User: The target is an acyl carrier protein from Actinomycetes: MSADRPDSGVDLIADILADLLDLESEQVTADTPLTAIDGWDSVNALRVLVYLERSSGASVDYERFTAATTVADLAALVAPVPANEGPVR

The starting antibody Fv is: VH: QVQLVQSGAEVKKPGASVKVSCKASGYNFTKYLINWVRQATGQGLEWMGWILPISGDTGYAQKFQGRVTMTRNTSISTAYMELSSLRSEDTAVYYCARRELYTPDPYFDYWGQGTTVTVSS VL: QSVLTQPPSVSAAPGQKVTISCSGSSSNIGSSSVSWYQQLPGTAPKLLIYDNNKRPSGIPDRFSGSKSGTSATLGITGLQTGDEADYYCGTSDKSGSRKGVFGGGTKLTVL

Predicted structure:
């Protein structure tokens, strides 16, 4: 997926990380391991979770969240189903 | 309607342990840190550490490392602080406090009523 | 002892204004927001000011906060005898994850 599309879940996660952890959002890609992110710890992980819940208006499954290992995994927790196009989704 | 209600006063001898409870109500217990802060008579506030209730992870002030254990039971929305090898200088009021996580810099928005622990021979 | 330095006491007459200072370092006040707590005699601390200068609901506007560099200030105008209390500044210290630090406290006497 194009990295310059602002509606990608990865771009959303990168913006959240920039806001909460004082990072440059360009330093984050879909394949970035969460443990490689400066400032990533259990407290900041919960901050991200709470931010996602407040931004989406929906609760995020903690077990799915803790199973995440990359930025893409987090993006999948909040990404909407693609709206149309293509076969079964 | 956020409330933190702590267990009652304790009197202990040197060398013993004490475990103070802090029952939370009026909010989602797993979405905030619980911090523990103590205050000796006539002294200031001393931060002891935090627990993250959803995971059980903790962070302790270096001064208490090795003597303090913070735990929780999420099914009853209760946090615990246990301090071992008590000394007379551990005589204090012990507070639990909720710490907001959403903002970049956390603060303690709700406090328990305090638990007096007296350590005397 | 305390990471953040406050005067041990301040006093002023009813109706007057007082300020309480809080000095820290680049690792705490210089990089994190300041909060202030009021402790009335025999009670638990109560949040007065958060995020440097914001008041929770129920805190009157005669309480104010500010931050400059590595220092913060609590201002109290229109002093009342019910304002006699200990006042603490607090913040995070970046030397540890979510490490809380407090000032030594300032006893306010209203004479």
């Amino acid at each position: 997926m194009s990295a310059d599309r602002p509606d990608s879940g990865v771009d959303l996660i990168a913006d959240i990380l920039a806001d909460l952890l004082d990072l440059e959002s360009e330093q984050v890609t879909a394949d970035t391991p969460l443990t490689a992110i400066d400032g990533w710890d259990s407290v900041n992980a919960l901050r991200v979770l709470v931010y996602l819940e407040r931004s989406s208006g929906a609760s995020v499954d903690y077990e799915r969240f803790t199973a995440a290992t990359t930025v893409a995994d987090l993006a999948a927790l909040v990404a909407p189903v693609p709206a149309n196009e293509g076969p079964v989704r | 309607q956020v409330q933190l209600v702590q267990s009652g006063a304790e009197v202990k001898k040197p060398g013993a342990s004490v475990k103070v409870s802090c029952k939370a109500s009026g909010y989602n217990f797993t979405k905030y840190l619980i911090n523990w802060v103590r205050q000796a008579t006539g002294q200031g506030l001393e931060w002891m550490g935090w627990i993250l209730p959803i995971s059980g992870d903790t962070g302790y002030a270096q001064k208490f490392q090795g003597r303090v254990t913070m735990t929780r039971n999420t099914s009853i929305s209760t946090a615990y602080m246990e301090l071992s090898s008590l000394r007379s200088e551990d005589t204090a009021v012990y507070y639990c406090a909720r710490r907001e996580l959403y903002t970049p810099d956390p603060y303690f928005d709700y406090w328990g009523q305090g638990t007096t622990v007296t350590v005397s021979s | 002892q305390s990471v953040l330095t406050q005067p041990p006491s301040v006093s002023a007459a009813p109706g007057q204004k007082v300020t309480i200072s809080c000095s820290g370092s680049s690792s705490n006040i210089g990089s994190s927001s300041v909060s202030w707590y009021q402790q009335l005699p025999g009670t638990a601390p109560k949040l007065l000011i958060y995020d440097n200068n914001k008041r929770p609901s129920g805190i009157p506007d005669r309480f104010s906060g500010s931050k400059s560099g590595t220092s913060a200030t609590l201002g109290i105008t229109g002093l009342q005898t019910g304002d006699e209390a200990d006042y603490y500044c607090g913040t995070s210290d970046k030397s540890g994850s979510r490490k809380g630090v407090f000032g030594g406290g300032t006893k306010l006497t209203v004479l």

Where do they meet?

Model: At a mostly helical site. The antibody, chiefly its heavy chain, covers the target's hydrophobic Val43, Leu46 and Val50 and makes polar contacts with target Ser42, Asn44, Arg47, Glu53 and Arg54. Numbering is sequential along each chain. All structures and effects here are computed predictions, and real binding may differ.

User: What happens in the first round, with heavy-chain Leu33 to Trp and light-chain Ser97 to Thr?

Model: The predicted effect is strongly negative. Leu33 rests against target Val43, while Ser97 has no stable contact. The variant cannot be placed reliably; crowding by tryptophan is plausible, but neither substitution is isolated. The starting design remains the template, the best so far, on which each round builds.

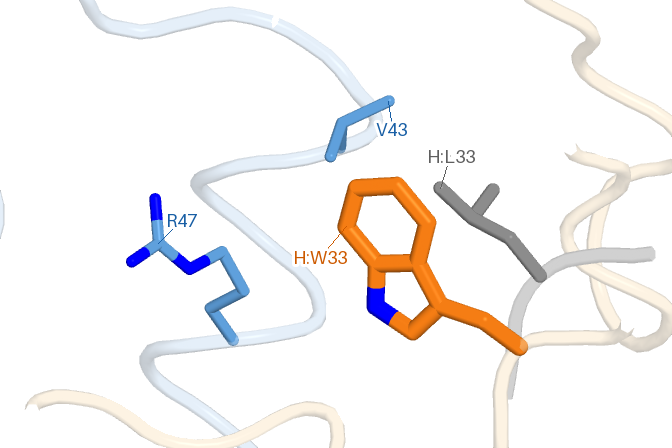
Heavy-chain Leu33 to Trp near target Val43 and Arg47, with the old side chain gray, the new orange and target residues blue. Dashes in these pictures mark polar contacts in a single prediction; the text follows the consensus of the predictions, so the two can differ.

User: And heavy-chain Leu52 to Gly with heavy-chain Tyr102 to His?

Model: The pair is predicted to diminish binding and is dropped. Leu52 covers target Ser42, Val43 and Leu46; Tyr102 lies against target Val50, Tyr51 and Arg54. The new contacts are uncertain, but both substitutions remove nonpolar surface, which may explain the loss.

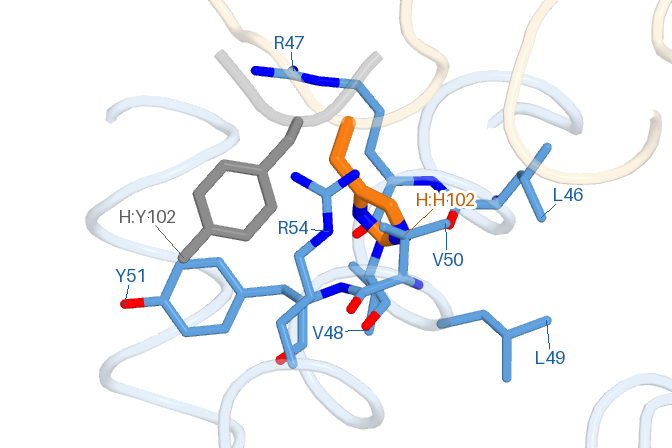
Heavy-chain Tyr102 to His, overlaid on the template's pose, near target Val50, Tyr51 and Arg54.

User: What about heavy-chain Tyr102 to Phe alone?

Model: Its predicted effect is negative, so the template stands. Only a hydroxyl is removed from the ring that meets target Val50, Tyr51 and Arg54, yet no dependable arrangement emerges. The contacts do not explain why.

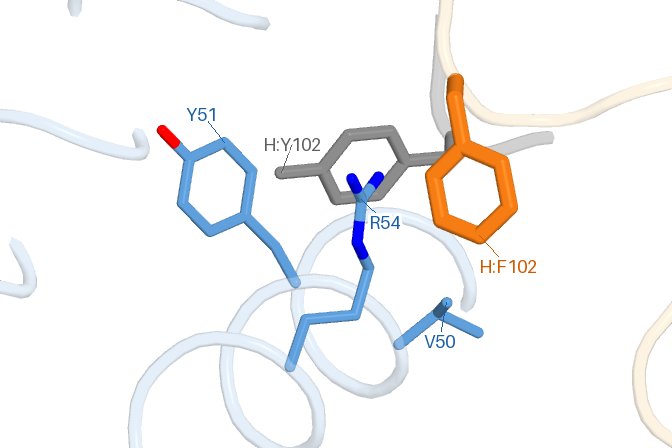
Heavy-chain Tyr102 to Phe beside target Val50, Tyr51 and Arg54.

User: How do heavy-chain Tyr32 to Ile and Trp50 to Val fare?

Model: They are predicted to diminish binding sharply and are not kept. Tyr32 only grazes target Arg54, while Trp50 presses against target Val43. A small valine may leave a gap there, though the variant's placement is unclear and either substitution could be responsible.

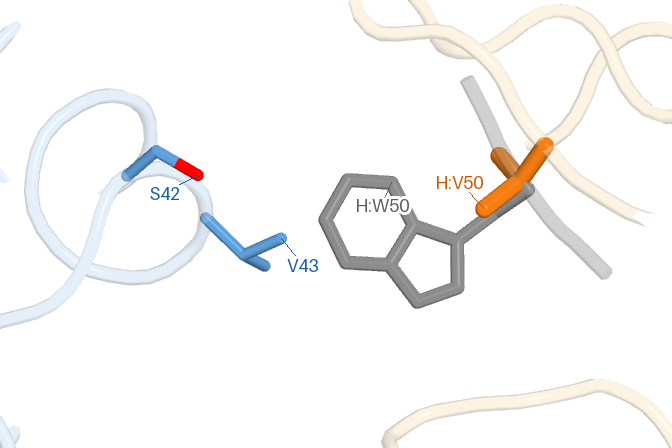
Heavy-chain Trp50 to Val near target Ser42 and Val43.

User: What of heavy-chain Asp57 to Ser plus light-chain Arg98 to Gln?

Model: A large negative effect is predicted, leaving the template unchanged. Asp57 hydrogen-bonds to target Ser42; Arg98 touches target Val43 and hydrogen-bonds to target Asn44. Shorter, neutral side chains might miss these partners, but there is no trustworthy structure to confirm it.

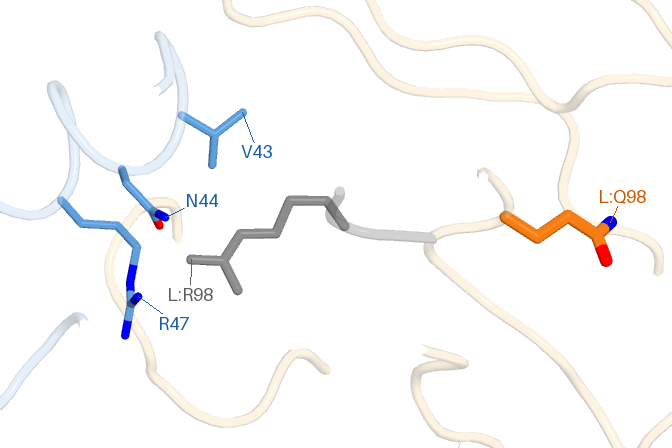
Light-chain Arg98 to Gln, overlaid on the template's pose, near target Val43, Asn44 and Arg47.

User: And heavy-chain Leu52 to Trp with light-chain Ser97 to Asn?

Model: This round is predicted to diminish binding greatly, so neither stays. Ser97 has no lasting partner, whereas Leu52 fits against target Ser42, Val43 and Leu46. Tryptophan may be too bulky there, though the variant's binding geometry is unresolved.

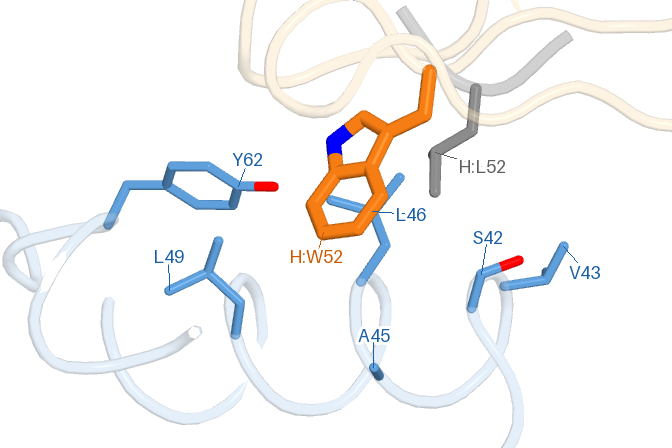
Heavy-chain Leu52 to Trp near target Ser42, Val43 and Leu46.

User: What does heavy-chain Pro104 to Ala do?

Model: The predicted effect is neutral, and the template keeps proline. Both residues hydrogen-bond to target Arg47 through the backbone, which probably explains why the side chain can change.

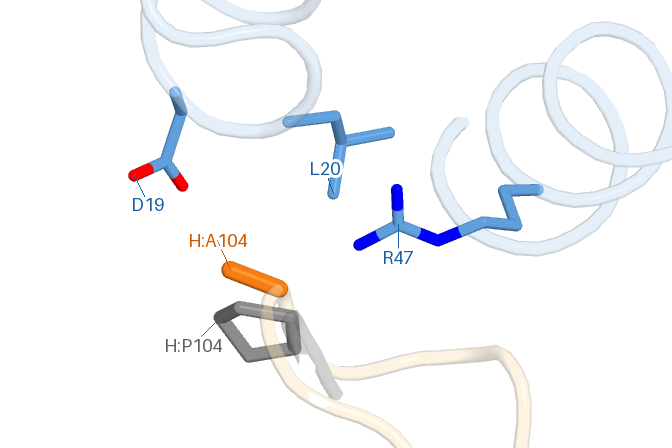
Heavy-chain Pro104 to Ala near target Asp19, Leu20 and Arg47.

User: How about heavy-chain Lys31 to Arg with light-chain Gly100 to Thr?

Model: Together they are predicted to boost binding, and both enter the template. Like lysine, Arg31 leans on target Val50 and forms a salt bridge with target Glu53. Light-chain position 100 has no consistent contact before or after. Arginine's broader charged group may pair better, or threonine may steady its loop; the unchanged contacts cannot settle it.

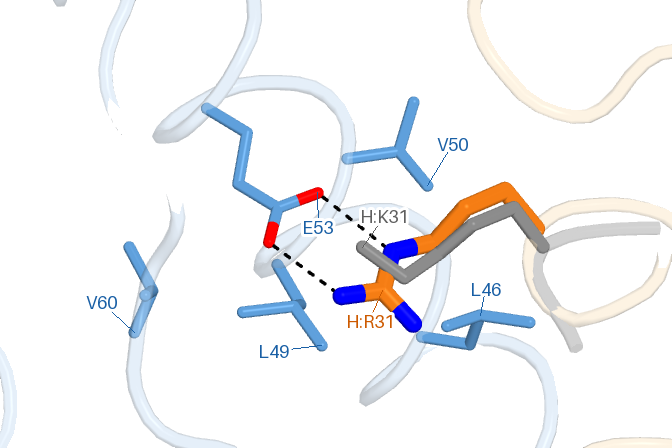
Heavy-chain Lys31 to Arg near target Val50 and Glu53.

User: And heavy-chain Arg31 to Gly?

Model: Here the predicted effect is strongly negative, so arginine stays. The variant has no reliable placement, probably because glycine lacks a side chain to cover target Val50 or pair with target Glu53.

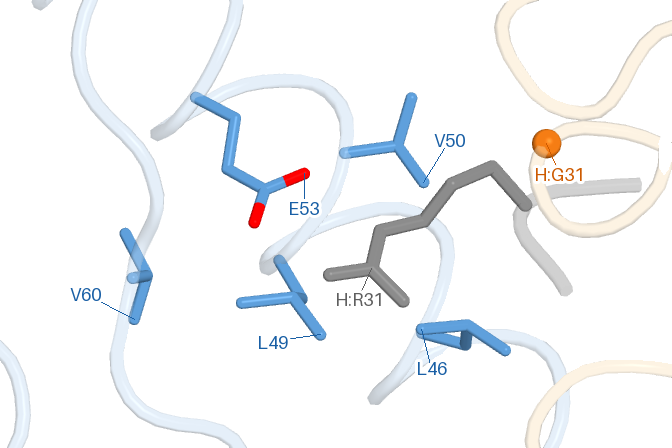
Heavy-chain Arg31 to Gly near target Val50 and Glu53.

User: What comes of heavy-chain Leu52 to Phe?

Model: It is predicted to diminish binding severely and is discarded. Leucine's fit against target Ser42, Val43 and Leu46 gives way to an uncertain arrangement. Phenylalanine is also hydrophobic, so this lone substitution suggests that size and shape matter here.

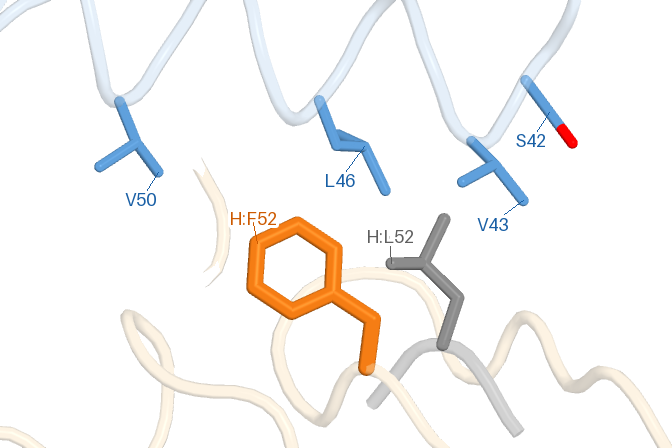
Heavy-chain Leu52 to Phe beside target Ser42, Val43 and Leu46.

User: And light-chain Arg98 to His?

Model: The predicted effect is positive, and His98 joins the template. Going into this round, Arg98 has a salt bridge to target Asp41, a hydrogen bond to target Asn44 and contact with target Val43. Histidine keeps the Val43 contact, loses the Asn44 bond, and both hydrogen-bonds to and rests against Asp41. A compact polar ring may suit this spot better than a long charged chain.

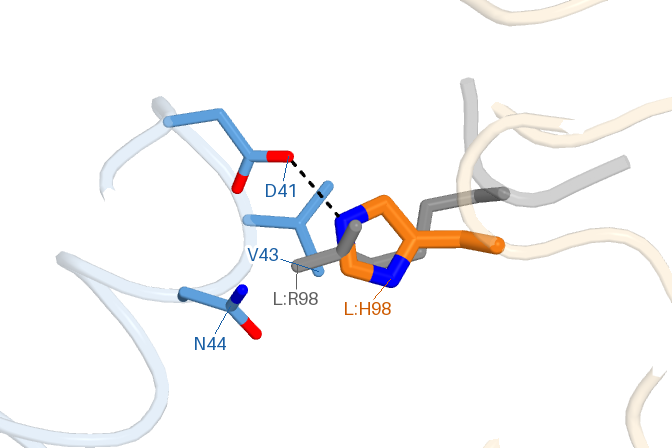
Light-chain Arg98 to His near target Asp41, Val43 and Asn44.

User: What about heavy-chain Tyr102 to Leu?

Model: Predicted binding is about unchanged, so tyrosine stays. Leucine covers the same target residues, Val50, Tyr51 and Arg54, and heavy-chain Leu101 gains a backbone hydrogen bond to target Arg47. Neither ring nor hydroxyl seems essential, so a missing hydroxyl cannot alone explain phenylalanine's result.

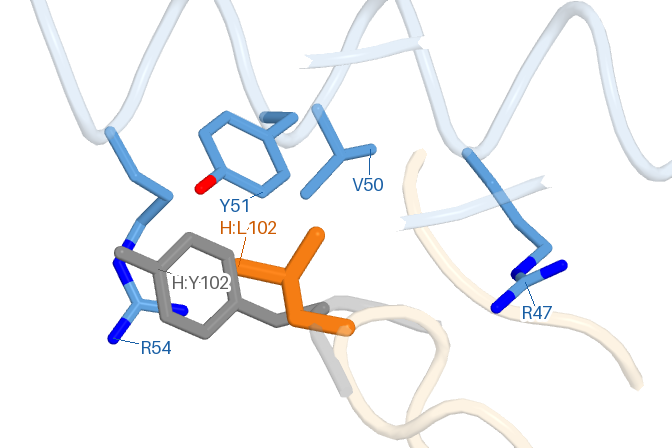
Heavy-chain Tyr102 to Leu near target Arg47, Val50, Tyr51 and Arg54.

User: How does heavy-chain Ser55 to Tyr fare?

Model: This substitution is predicted to diminish binding and is left out. Serine just brushes target Tyr62, while tyrosine lies against both target Ser42 and Tyr62. The added contact brings no benefit, and the reason for the loss is unclear.

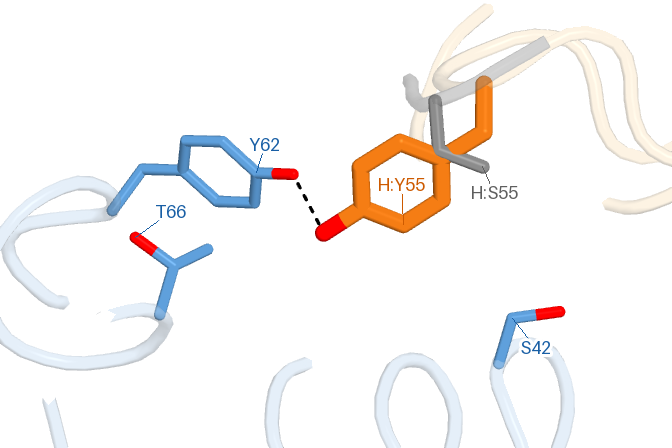
Heavy-chain Ser55 to Tyr near target Ser42, Tyr62 and Thr66.

User: And light-chain Asn52 to Ser?

Model: Essentially no change is predicted, and the template holds. Neither residue engages the target consistently, which fits that outcome.

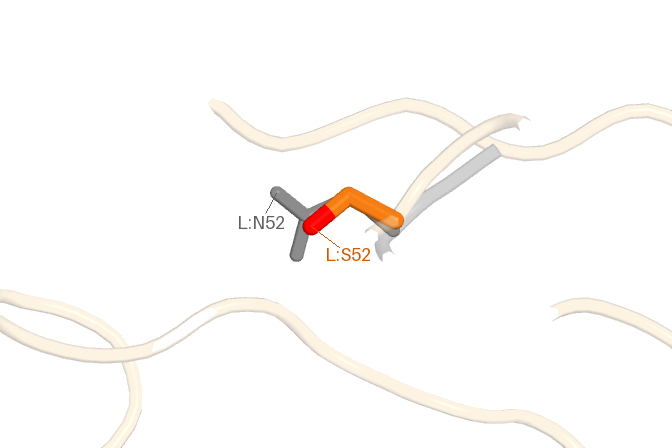
Light-chain Asn52 to Ser, with no target residue close enough to draw.

User: What about heavy-chain Ser55 to Asn with light-chain Gly96 to Glu?

Model: The pair is predicted to boost binding and is carried forward. Ser55 skims target Tyr62, and Asn55 lightly touches target Ser42 as well; light-chain position 96 still has no stable partner. The gains appear elsewhere: heavy-chain Arg31 hydrogen-bonds to the backbone of target Val60, heavy-chain Thr103 adds a backbone hydrogen bond to target Tyr51, and heavy-chain Pro106 meets target Arg47. The interface may settle differently, but neither substitution can take sole credit.

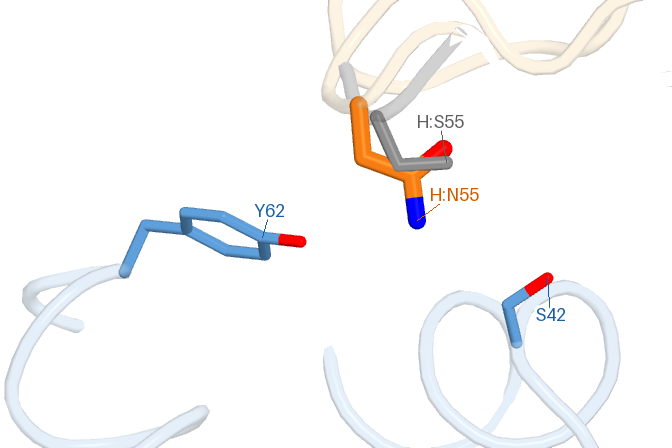
Heavy-chain Ser55 to Asn near target Ser42 and Tyr62.

User: And heavy-chain Tyr32 to Gln with heavy-chain Thr103 to Trp?

Model: The predicted effect is negative, so both are dropped. Tyr32 now hydrogen-bonds to target Arg54, whereas glutamine only grazes it and target Leu46. Trp103 trades threonine's backbone bonds to target Arg47 and Tyr51 for packing against target Asp19, Leu20 and Tyr51. Heavy-chain Leu101 gains a backbone bond to Arg47, but heavy-chain Pro106 loses contact with it. The lost interactions may outweigh the new ones.

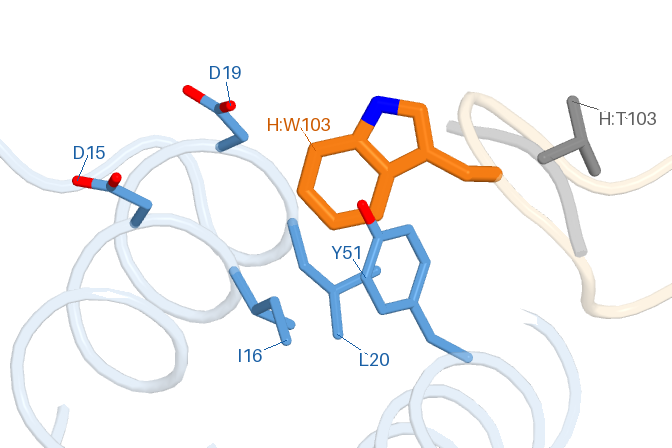
Heavy-chain Thr103 to Trp near target Asp19, Leu20 and Tyr51.

User: Which design comes out best?

Model: The one combining heavy-chain Lys31 to Arg and Ser55 to Asn with light-chain Gly96 to Glu, Arg98 to His and Gly100 to Thr. Together these are predicted to boost binding greatly over the start, with moderate confidence in the interface.

Its sequence is: VH: QVQLVQSGAEVKKPGASVKVSCKASGYNFTRYLINWVRQATGQGLEWMGWILPINGDTGYAQKFQGRVTMTRNTSISTAYMELSSLRSEDTAVYYCARRELYTPDPYFDYWGQGTTVTVSS VL: QSVLTQPPSVSAAPGQKVTISCSGSSSNIGSSSVSWYQQLPGTAPKLLIYDNNKRPSGIPDRFSGSKSGTSATLGITGLQTGDEADYYCGTSDKSESHKTVFGGGTKLTVL

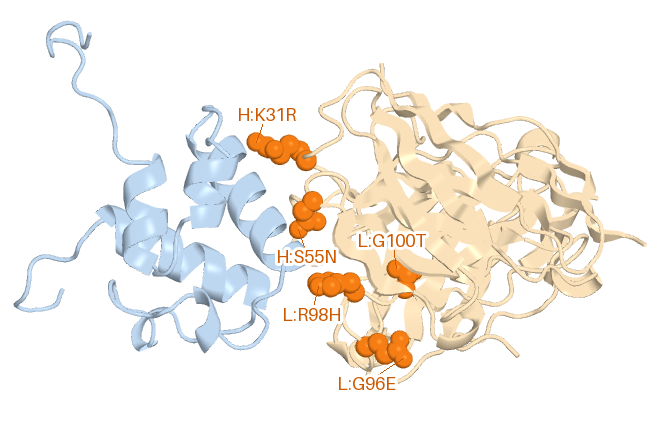
The whole final complex, with the target pale blue, the binder pale orange and side chains that differ from the start as orange spheres.

User: What does this target want from a binder?

Model: The predictions favor hydrophobic cover for target Val43 and Leu46, from heavy-chain Leu33, Trp50 and Leu52, and tyrosine or leucine at heavy-chain 102 over target Val50 and Tyr51. Around that core, they favor a long positive side chain at heavy-chain 31 for target Glu53 and histidine at light-chain 98 for target Asp41. The best design also keeps heavy-chain Asp57 bonded to target Ser42, heavy-chain Glu100 paired with target Arg54, and backbone bonds from heavy-chain 103 and 104 to target Arg47.

In the heavy chain, the predictions disfavor glycine at 31, aromatic bulk at 52, tyrosine at 55 and phenylalanine at 102. Tryptophan at 33 or 103 and valine at 50 also look risky, though each appears only alongside another substitution.